# Interface variants of a minibinder against AmmeMemoRadiSam system protein A

The target is AmmeMemoRadiSam system protein A from Oceanospirillales, and the sequence used here may represent one domain of it.

Target sequence: MRFTDNSANYSAKSAVEKDSGSLHKNRADRYTAGDRRLLLDLARRVVQAGVSEETFSKPAISDTHLALNSPAASFVTLKLNNQLRGCIGNLEANSSLIDSVLRNSYLAAFKDHRFEPVRADELDGLSYEISILTPAEPLLVNSEAELLKKLRPNVDGLIFEARGRKATFLPAVWEQLKEPKLFLNHLRQKAGLASDYWSDDVKCFVYQAIKISEKDNDQS

Starting minibinder, 64 residues: MPIRYVLLEGSFDPETGRVTVALRDENDPRGRLLINEVPAPADRADRVIELYREDAREGAIYPL

Folding the sequences together gives this model.
């Protein structure tokens, strides 16, 4: 499957937001309902085109969606019958959010090798979820106890870095590892460190994920 | 900041059912190794590792 780019390149530099209570800027409000619908529609169209072995043409993106042309990392999750069907993403904002979503939709459907490629008879049953990652920021901590106090369950993704290694858990991992101590112990094990490893060389970074789904009225 | 991951090491642990990989940022040779771990069926483990070999240079990874 091949992608073509028919869009005009727009910059958001002239769109200056007015005022506000600014220190707690909620990145979720950066994307309008229209932005969210467009991203989900693009993901669906990529998967449909891939099943049909057709070239996907990236549509022209209007000025009302300028936030989508900014660099961002994403994960695209496909579910079928409420079960994971594919999920691929990126940690780094190497491309625009739109391009990230287009590529990750294709990869999740056709190159997530934990699964077979998506088939035509699955299309109508697929649900789509997009997680948009905020930039990682240093979390300055001097001890494990301070880290555990500052971590926000169900909010923070955590990058843990020590001894020449790093590993991360996305915010969604809190659904399975609900206690901060358990979350941190498993992340250190994932990094190949002792589960209780702590030293002066530890560096921590946190980020968040903005979740977009077709079923945003979930019962939770 | 374009990050291009190169697969240095990948393995499957049949006792845990997980693939583990070590990735390096090609443009930062002194940088930290990114460790990723993902569950995979034993008969798909090699193909799961292959994603990192083929697509990690463009930033593609399984969920972390």
């Amino acid at each position: 499957m091949r992608f073509t780019d028919n869009s005009a390149n727009y910059s958001a530099k002239s769109a200056v937001e007015k005022d506000s209570g600014s220190l707690h800027k909620n990145r979720a409000d950066r994307y309008t309902a229209g932005d969210r619908r467009l991203l989900l529609d693009l993901a669906r169209r990529v998967v449909q085109a891939g099943v049909s072995e057709e070239t996907f043409s990236k549509p022209a993106i209007s000025d009302t969606h300028l936030a989508l042309n900014s660099p961002a990392a994403s994960f695209v999750t496909l579910k079928l019958n409420n079960q994971l069907r594919g999920c691929i993403g990126n940690l780094e904002a190497n491309s625009s959010l739109i391009d990230s979503v287009l590529r990750n939709s294709y990869l999740a459907a056709f190159k997530d090798h934990r699964f077979e490629p998506v088939r035509a008879d699955e299309l109508d049953g697929l649900s789509y979820e997009i997680s948009i990652l905020t930039p990682a920021e240093p979390l300055l901590v001097n001890s494990e106890a301070e880290l555990l106090k500052k971590l926000r369950p169900n909010v923070d993704g955590l990058i843990f870095e020590a001894r020449g290694r790093k590993a991360t858990f996305l915010p969604a991992v809190w659904e399975q590892l609900k206690e901060p101590k358990l979350f941190l112990n498993h992340l250190r094990q994932k990094a190949g460190l002792a589960s209780d490893y702590w030293s002066d060389d530890v560096k921590c970074f946190v980020y968040q994920a903005i979740k977009i789904s077709e079923k945003d009225n979930d019962q939770s | 900041m374009p990050i291009r991951y190169v697969l240095l090491e990948g393995s499957f642990d049949p006792e845990t059912g997980r693939v583990t990989v070590a990735l390096r940022d090609e443009n930062d040779p002194r940088g930290r190794l990114l460790i990723n771990e993902v569950p995979a069926p034993a008969d798909r483990a090699d193909r799961v590792i292959e994603l990192y070999r083929e697509d990690a240079r463009e930033g593609a990874i399984y969920p972390l």

The site on the target includes a hydrophobic patch (F75, C87, I88, L91), a polar stretch from K111 to E116, and a strand edge around K166, with K190 on a nearby helix. The binder meets these mainly through its helix, its third strand and its C-terminal loop. All structures and outcomes described here are predicted by a model, not measured by experiment. Each mutant is built on and compared with the reference, meaning the best design so far.

## The third strand, first strand and helix

The first mutant carries V38->Y, at a third-strand position where valine rests against target R114. Computed binding goes down sharply, and the complex cannot be modelled with confidence. The space beside R114 may be too small for an aromatic ring.

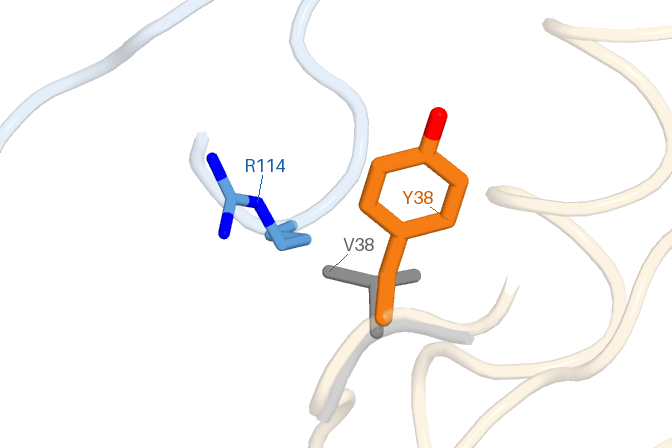
V38->Y laid onto the reference pose near target R114, with the old side chain in gray, the new one in orange and the target in blue. Only one of the repeated predictions is pictured each time, with dashes for its possible hydrogen bonds; a bond that most other predictions lack is treated as absent in the text.

Y5->S shortens a first-strand tyrosine that hydrogen-bonds to target E92. This mutant is predicted to bind far more weakly and has no reliable bound structure. Serine keeps a hydroxyl but probably cannot reach as far, and the ring may also support the binder's own fold.

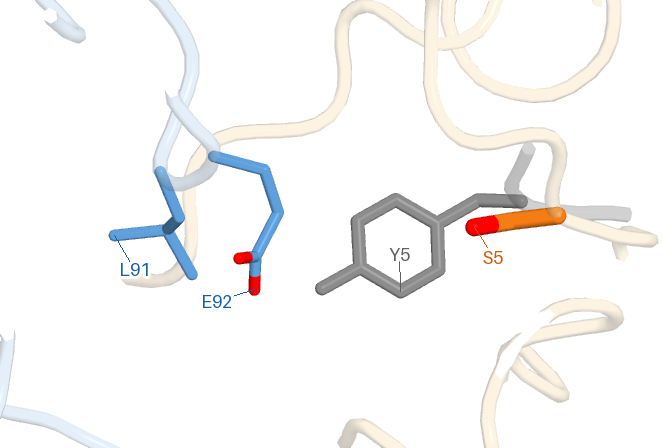
Y5->S overlaid on the reference pose, beside target L91 and E92.

In the binder's helix, L51->F replaces a leucine that lies against target I88. Computed binding goes up by a large margin, and the mutant becomes the reference. F51 keeps the I88 contact and adds target K111, although binder E54 and D55 lose their salt bridges to that lysine. Binder G59 also gains a backbone hydrogen bond to target N90. The broader ring likely covers the nonpolar surface of I88 and the lysine's hydrocarbon stem more fully.

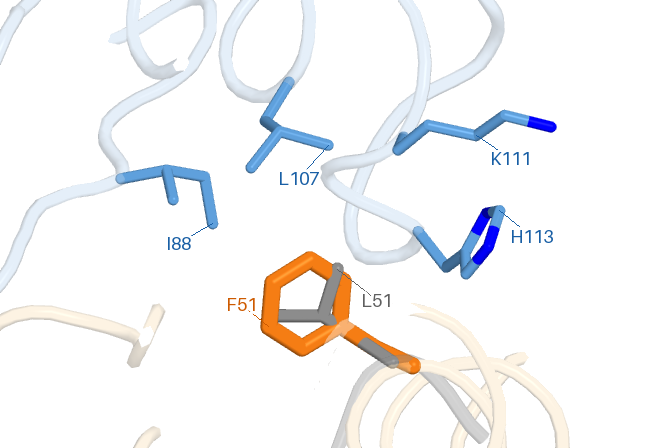
L51->F among target I88, L107, K111 and H113.

## The terminal loops and their neighbors

E58->R reverses the charge of a binder loop residue that leans on target R103 and hydrogen-bonds through its backbone to target N90 and N94. The result is a steep fall in computed binding. No dependable complex emerges, but repulsion between the new arginine and R103 is a plausible cause.

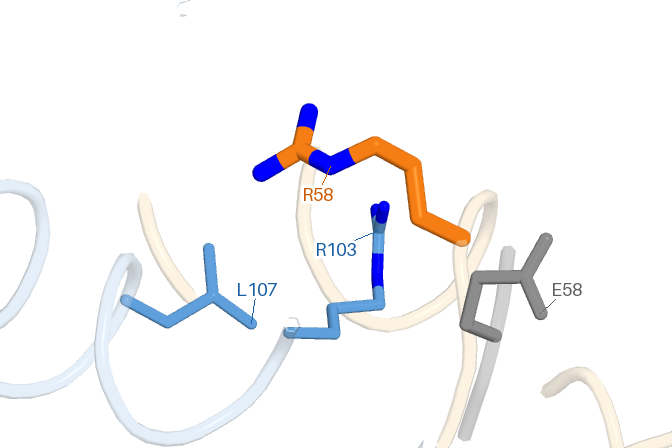
E58->R placed on the reference pose, with target R103 and L107.

L34->K + D55->G + L64->A alters three contacts: binder L34 with target L91 and K166, binder D55 with target L107, and binder L64 with target V173. The mutant is predicted to bind much more weakly, and its placement is uncertain. A lysine beside target K166, a flexible glycine in the helix and a smaller terminal side chain could each contribute.

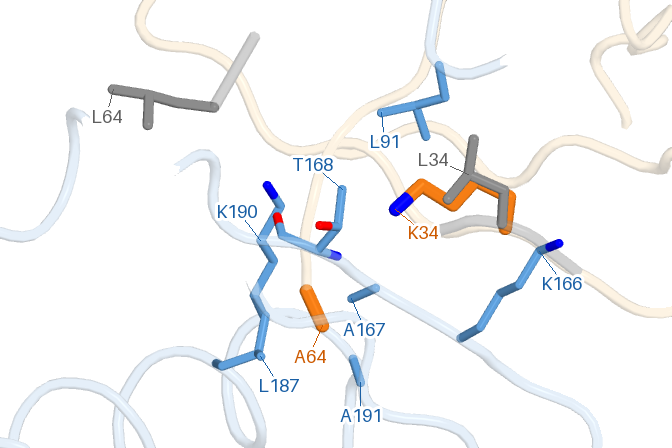
L64->A and L34->K overlaid on the reference pose, near target L91, K166, T168 and K190.

Near the binder's N-terminus, I3->P replaces an isoleucine that touches target E92 and N94. Computed binding goes up, so P3 joins F51 in the reference. The proline makes no lasting contact with the target, while binder D55 regains its salt bridge to target K111 and hydrogen-bonds to target H113. The benefit may be indirect, perhaps through a stiffer loop.

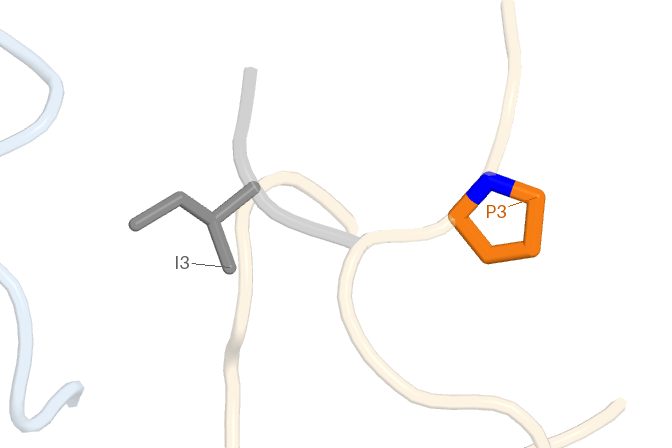
I3->P, with the previous binder laid onto the new pose and no target residue close enough to draw.

E58->R recurs in this proline-containing reference, where the glutamate still rests against target R103. Computed binding again goes down heavily, leaving no trustworthy pose. The agreement across two backgrounds supports the inference that positive charge is unwelcome beside R103.

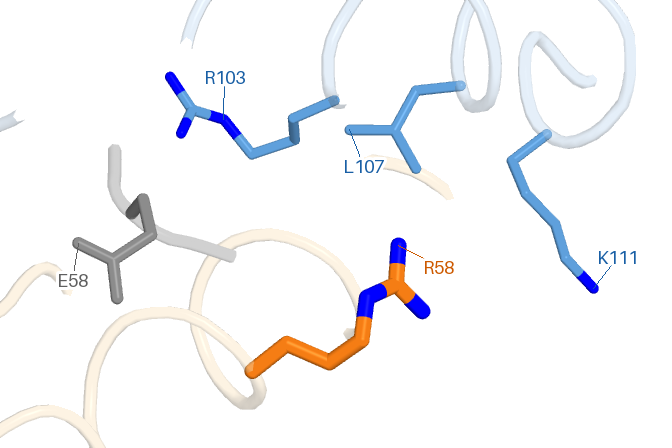
E58->R superimposed on the reference pose, with target R103, L107 and K111.

The next mutant is P39->Y + F51->Q + I61->Y. Binder P39 only grazes target R114, and binder F51 contacts target I88, L107 and K111. Binder I61 sits against target F75 and L91 and shares a backbone hydrogen bond with target G89. Predicted binding is far weaker. Y39 stays marginal, Q51 trades I88 and L107 for target H113, and Y61 loses both the isoleucine's packing and its backbone bond. Poorer coverage of the hydrophobic patch is the likely cost, though no single swap can be blamed.

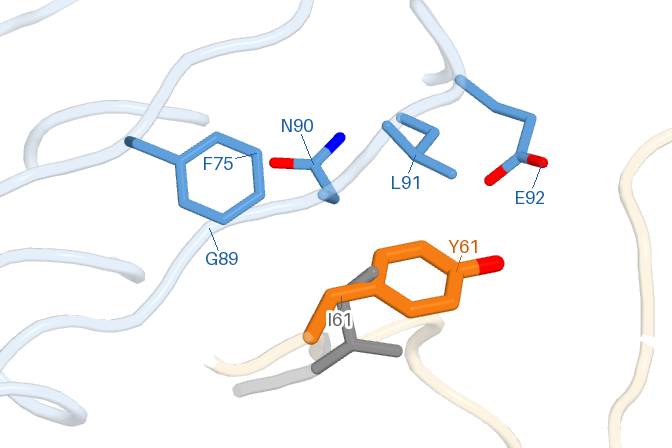
I61->Y beside target F75, G89, N90, L91 and E92.

R4->K + N27->E + Y62->K changes three binder loop residues. R4 forms a salt bridge with target E92, and N27 brushes target N94. Y62 lies against target I88, D112 and R114 and hydrogen-bonds to the backbone of target H113. Computed binding drops greatly, with no credible bound arrangement. Losing the well-connected tyrosine is the most obvious explanation, but its effect is not isolated.

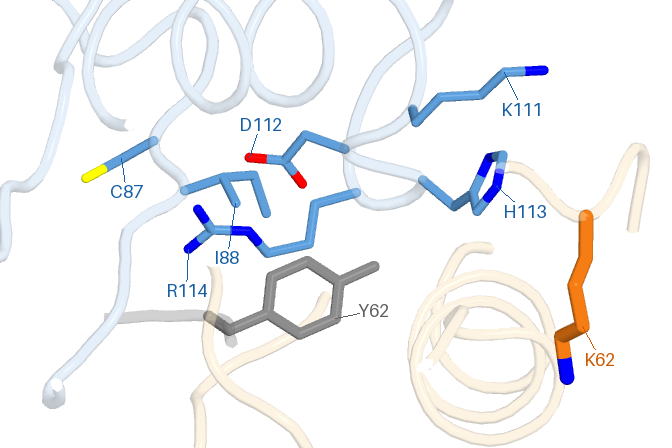
Y62->K laid onto the reference pose, among target I88, D112, H113 and R114.

## The C-terminus and the target's strand edge

L64->K puts a positive side chain on the binder's last residue, which in the current reference contacts target T168 and L170. The mutant is predicted to bind more weakly. K64 instead touches target V173 and hydrogen-bonds through its backbone to target K190, and binder D55 loses its salt bridge to target K111. Bringing another lysine near K190 while giving up the leucine's packing is probably a poor exchange.

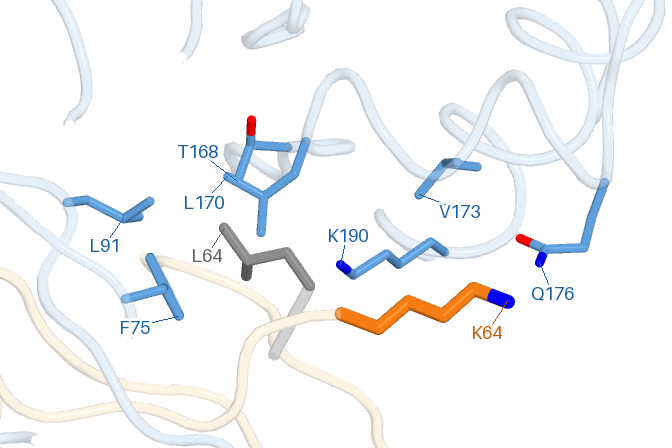
L64->K near target T168, L170, V173 and K190.

R32->I removes a binder arginine that touches target G164 and forms a salt bridge with target E161. Computed binding is essentially unchanged, and the swap is not kept. I32 lies along target E161, G164, R165 and K166, while binder R30 takes over the salt bridge. The wider packing and the substitute arginine may together offset the loss.

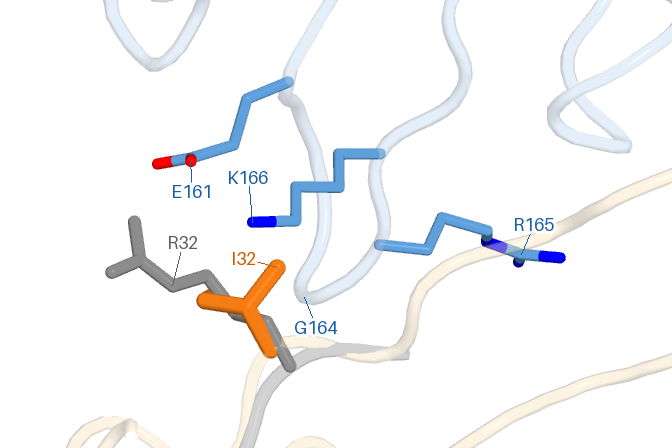
R32->I against target E161, G164, R165 and K166.

I35->D + Y62->K + P63->D introduces three charges. Binder I35 contacts target R165 and A191 and pairs with the backbone of target K166. Binder Y62 spans target I88 and the D112 to R114 segment, and binder P63 rests on target F75 and C87. Computed binding goes down steeply, and no pose is reliable. Burying charges where largely nonpolar side chains sat is probably costly, although the individual effects cannot be separated.

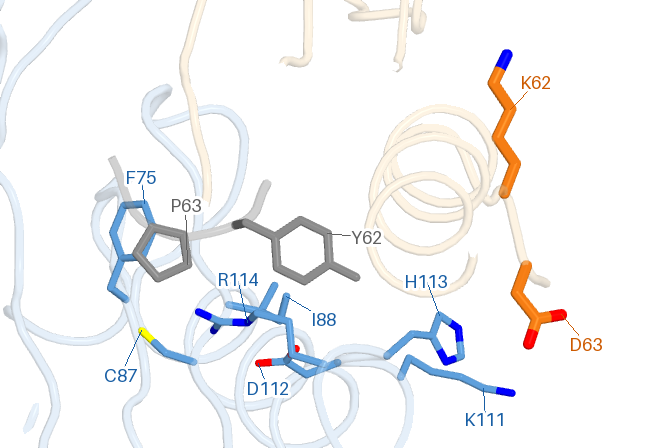
Y62->K and P63->D overlaid on the reference pose, with target F75, C87, I88 and K111 to R114.

In R32->I + R57->P + L64->D, the binder gives up the salt bridge from R32 to target E161, a glancing contact from R57 to target R103, and the leucine against target T168 and L170. This mutant is predicted to bind more tightly, and all three swaps enter the reference. D64 forms a salt bridge with target K190, hydrogen-bonds to the backbone of target L170 and touches target F169 and V173. I32 packs as it did alone, with binder R30 again reaching E161, and P57 has no persistent contact. Since R32->I alone is neutral, the acid beside K190 is an attractive explanation, but P57 may contribute too.

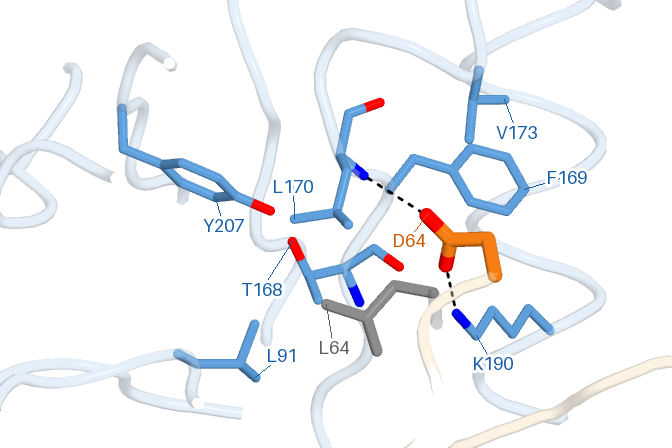
L64->D among target T168, F169, L170, V173 and K190.

## The hydrophobic patch and its borders

R30->H + L34->A + F51->L affects binder R30, paired with target E161, binder L34, resting on target L91, and binder F51, against target I88 and K111. A large drop in computed binding follows, without a dependable model of the complex. The earlier advantage of phenylalanine over leucine suggests that the reversion accounts for some of it, and the other swaps may add to the loss.

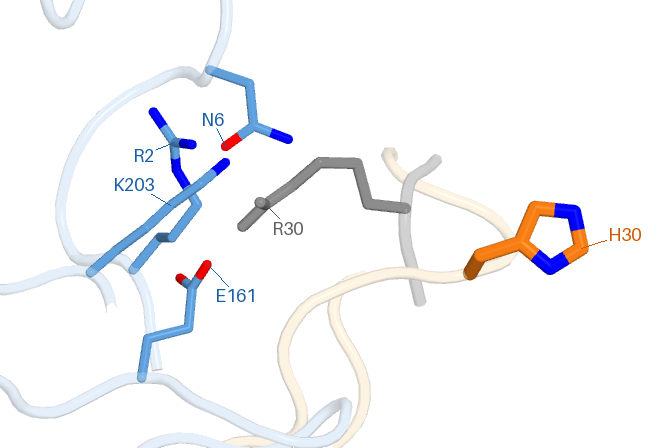
R30->H placed on the reference pose, near target E161 and K203.

D55->G + I61->N + Y62->N replaces a helix residue that now only skims target L107 and K111, along with the two loop residues covering target F75, L91 and I88. The mutant is predicted to bind far more weakly and cannot be placed with confidence. Small polar asparagines are probably poor substitutes on this nonpolar surface, and glycine may loosen the helix.

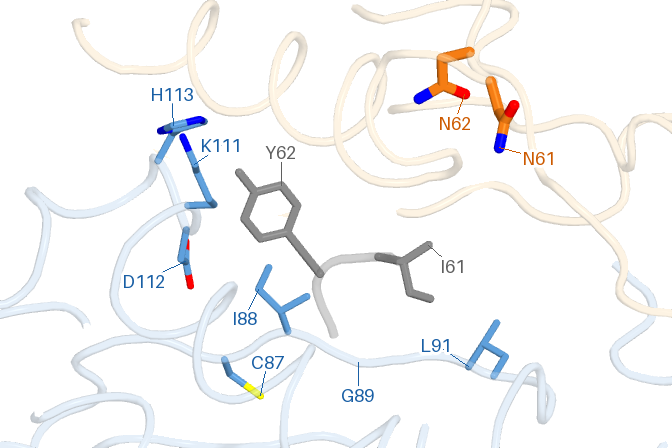
Y62->N and I61->N superimposed on the reference pose, beside target I88, G89, L91 and H113.

V48->W enlarges a binder helix residue that touches target H113 and R114. Computed binding goes down. W48 reaches target I88 and D112 and keeps H113, but neither it nor binder R44 packs against R114 any longer. The bulky ring seems to gain its contacts at the expense of the surrounding fit.

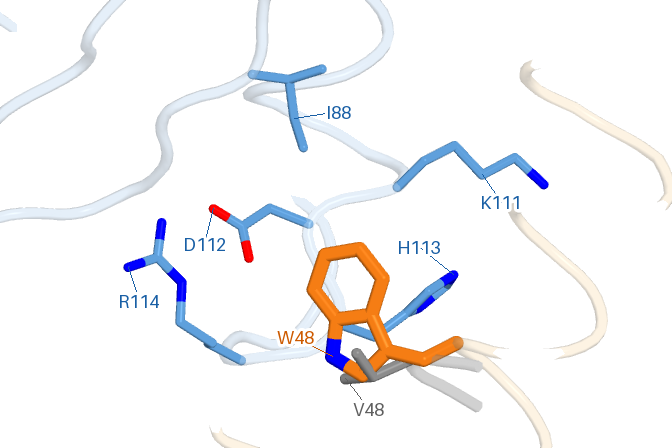
V48->W among target I88, K111, D112, H113 and R114.

L33->D changes a third-strand residue whose backbone hydrogen-bonds to the backbones of target G164 and K166. Computed binding stays about level, and the reference keeps its leucine. D33 makes the same bonds, which suggests that this position acts through its main chain and depends little on its side chain.

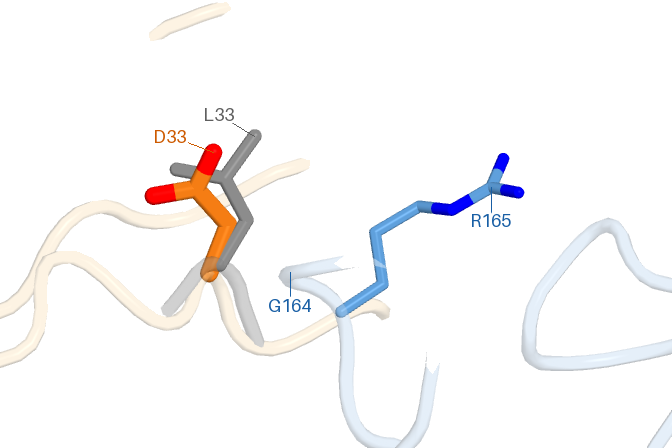
L33->D beside target G164 and R165.

P2->E + L34->I + R47->K swaps binder residues that touch target N94, L91 and H113, respectively. The combination is predicted to bind more weakly. E2 has no stable contact, I34 touches target K166 instead of L91, and K47 stays on H113. Isoleucine's different branching may suit L91 less well, but contacts at the binder's N-terminus also rearrange, so the cause remains open.

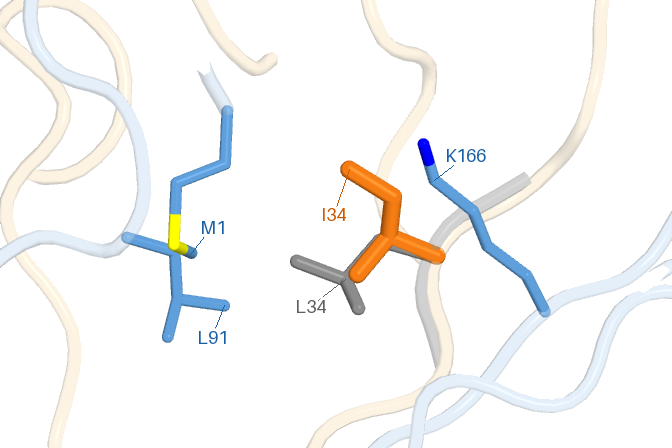
L34->I with target M1, L91 and K166.

## The interface as a whole

The best design of the series carries I3->P + R32->I + L51->F + R57->P + L64->D and is predicted to bind far more tightly than the start.

Final sequence: MPPRYVLLEGSFDPETGRVTVALRDENDPRGILLINEVPAPADRADRVIEFYREDAPEGAIYPD

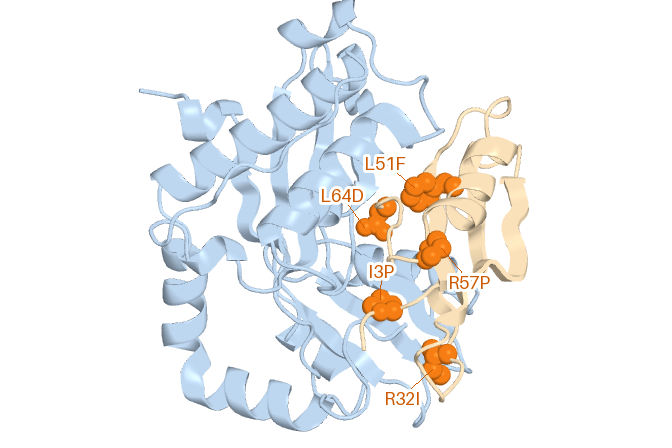
The final complex, with the target in pale blue, the binder in pale orange and side chains that differ from the start as orange spheres.

The predictions favor a binder that covers the target's hydrophobic patch with closely fitting side chains. The clearest case is phenylalanine at binder position 51, against target I88 and K111. Binder L34, I61, Y62 and P63 complete this cover, although the evidence for them comes only from combined swaps. Along the target's strand edge, binder positions 33 and 35 supply backbone hydrogen bonds, and position 33 accepts leucine or aspartate. Neighboring position 32 accepts arginine or isoleucine.

Around this core, the predictions favor acids at binder positions 58 and 64, facing target R103 and K190, along with proline at position 3 and tyrosine at position 5. They disfavor positive side chains at 58 and 64, large aromatics in place of the valines at 38 and 48, and combinations that put polar or charged groups on the hydrophobic patch.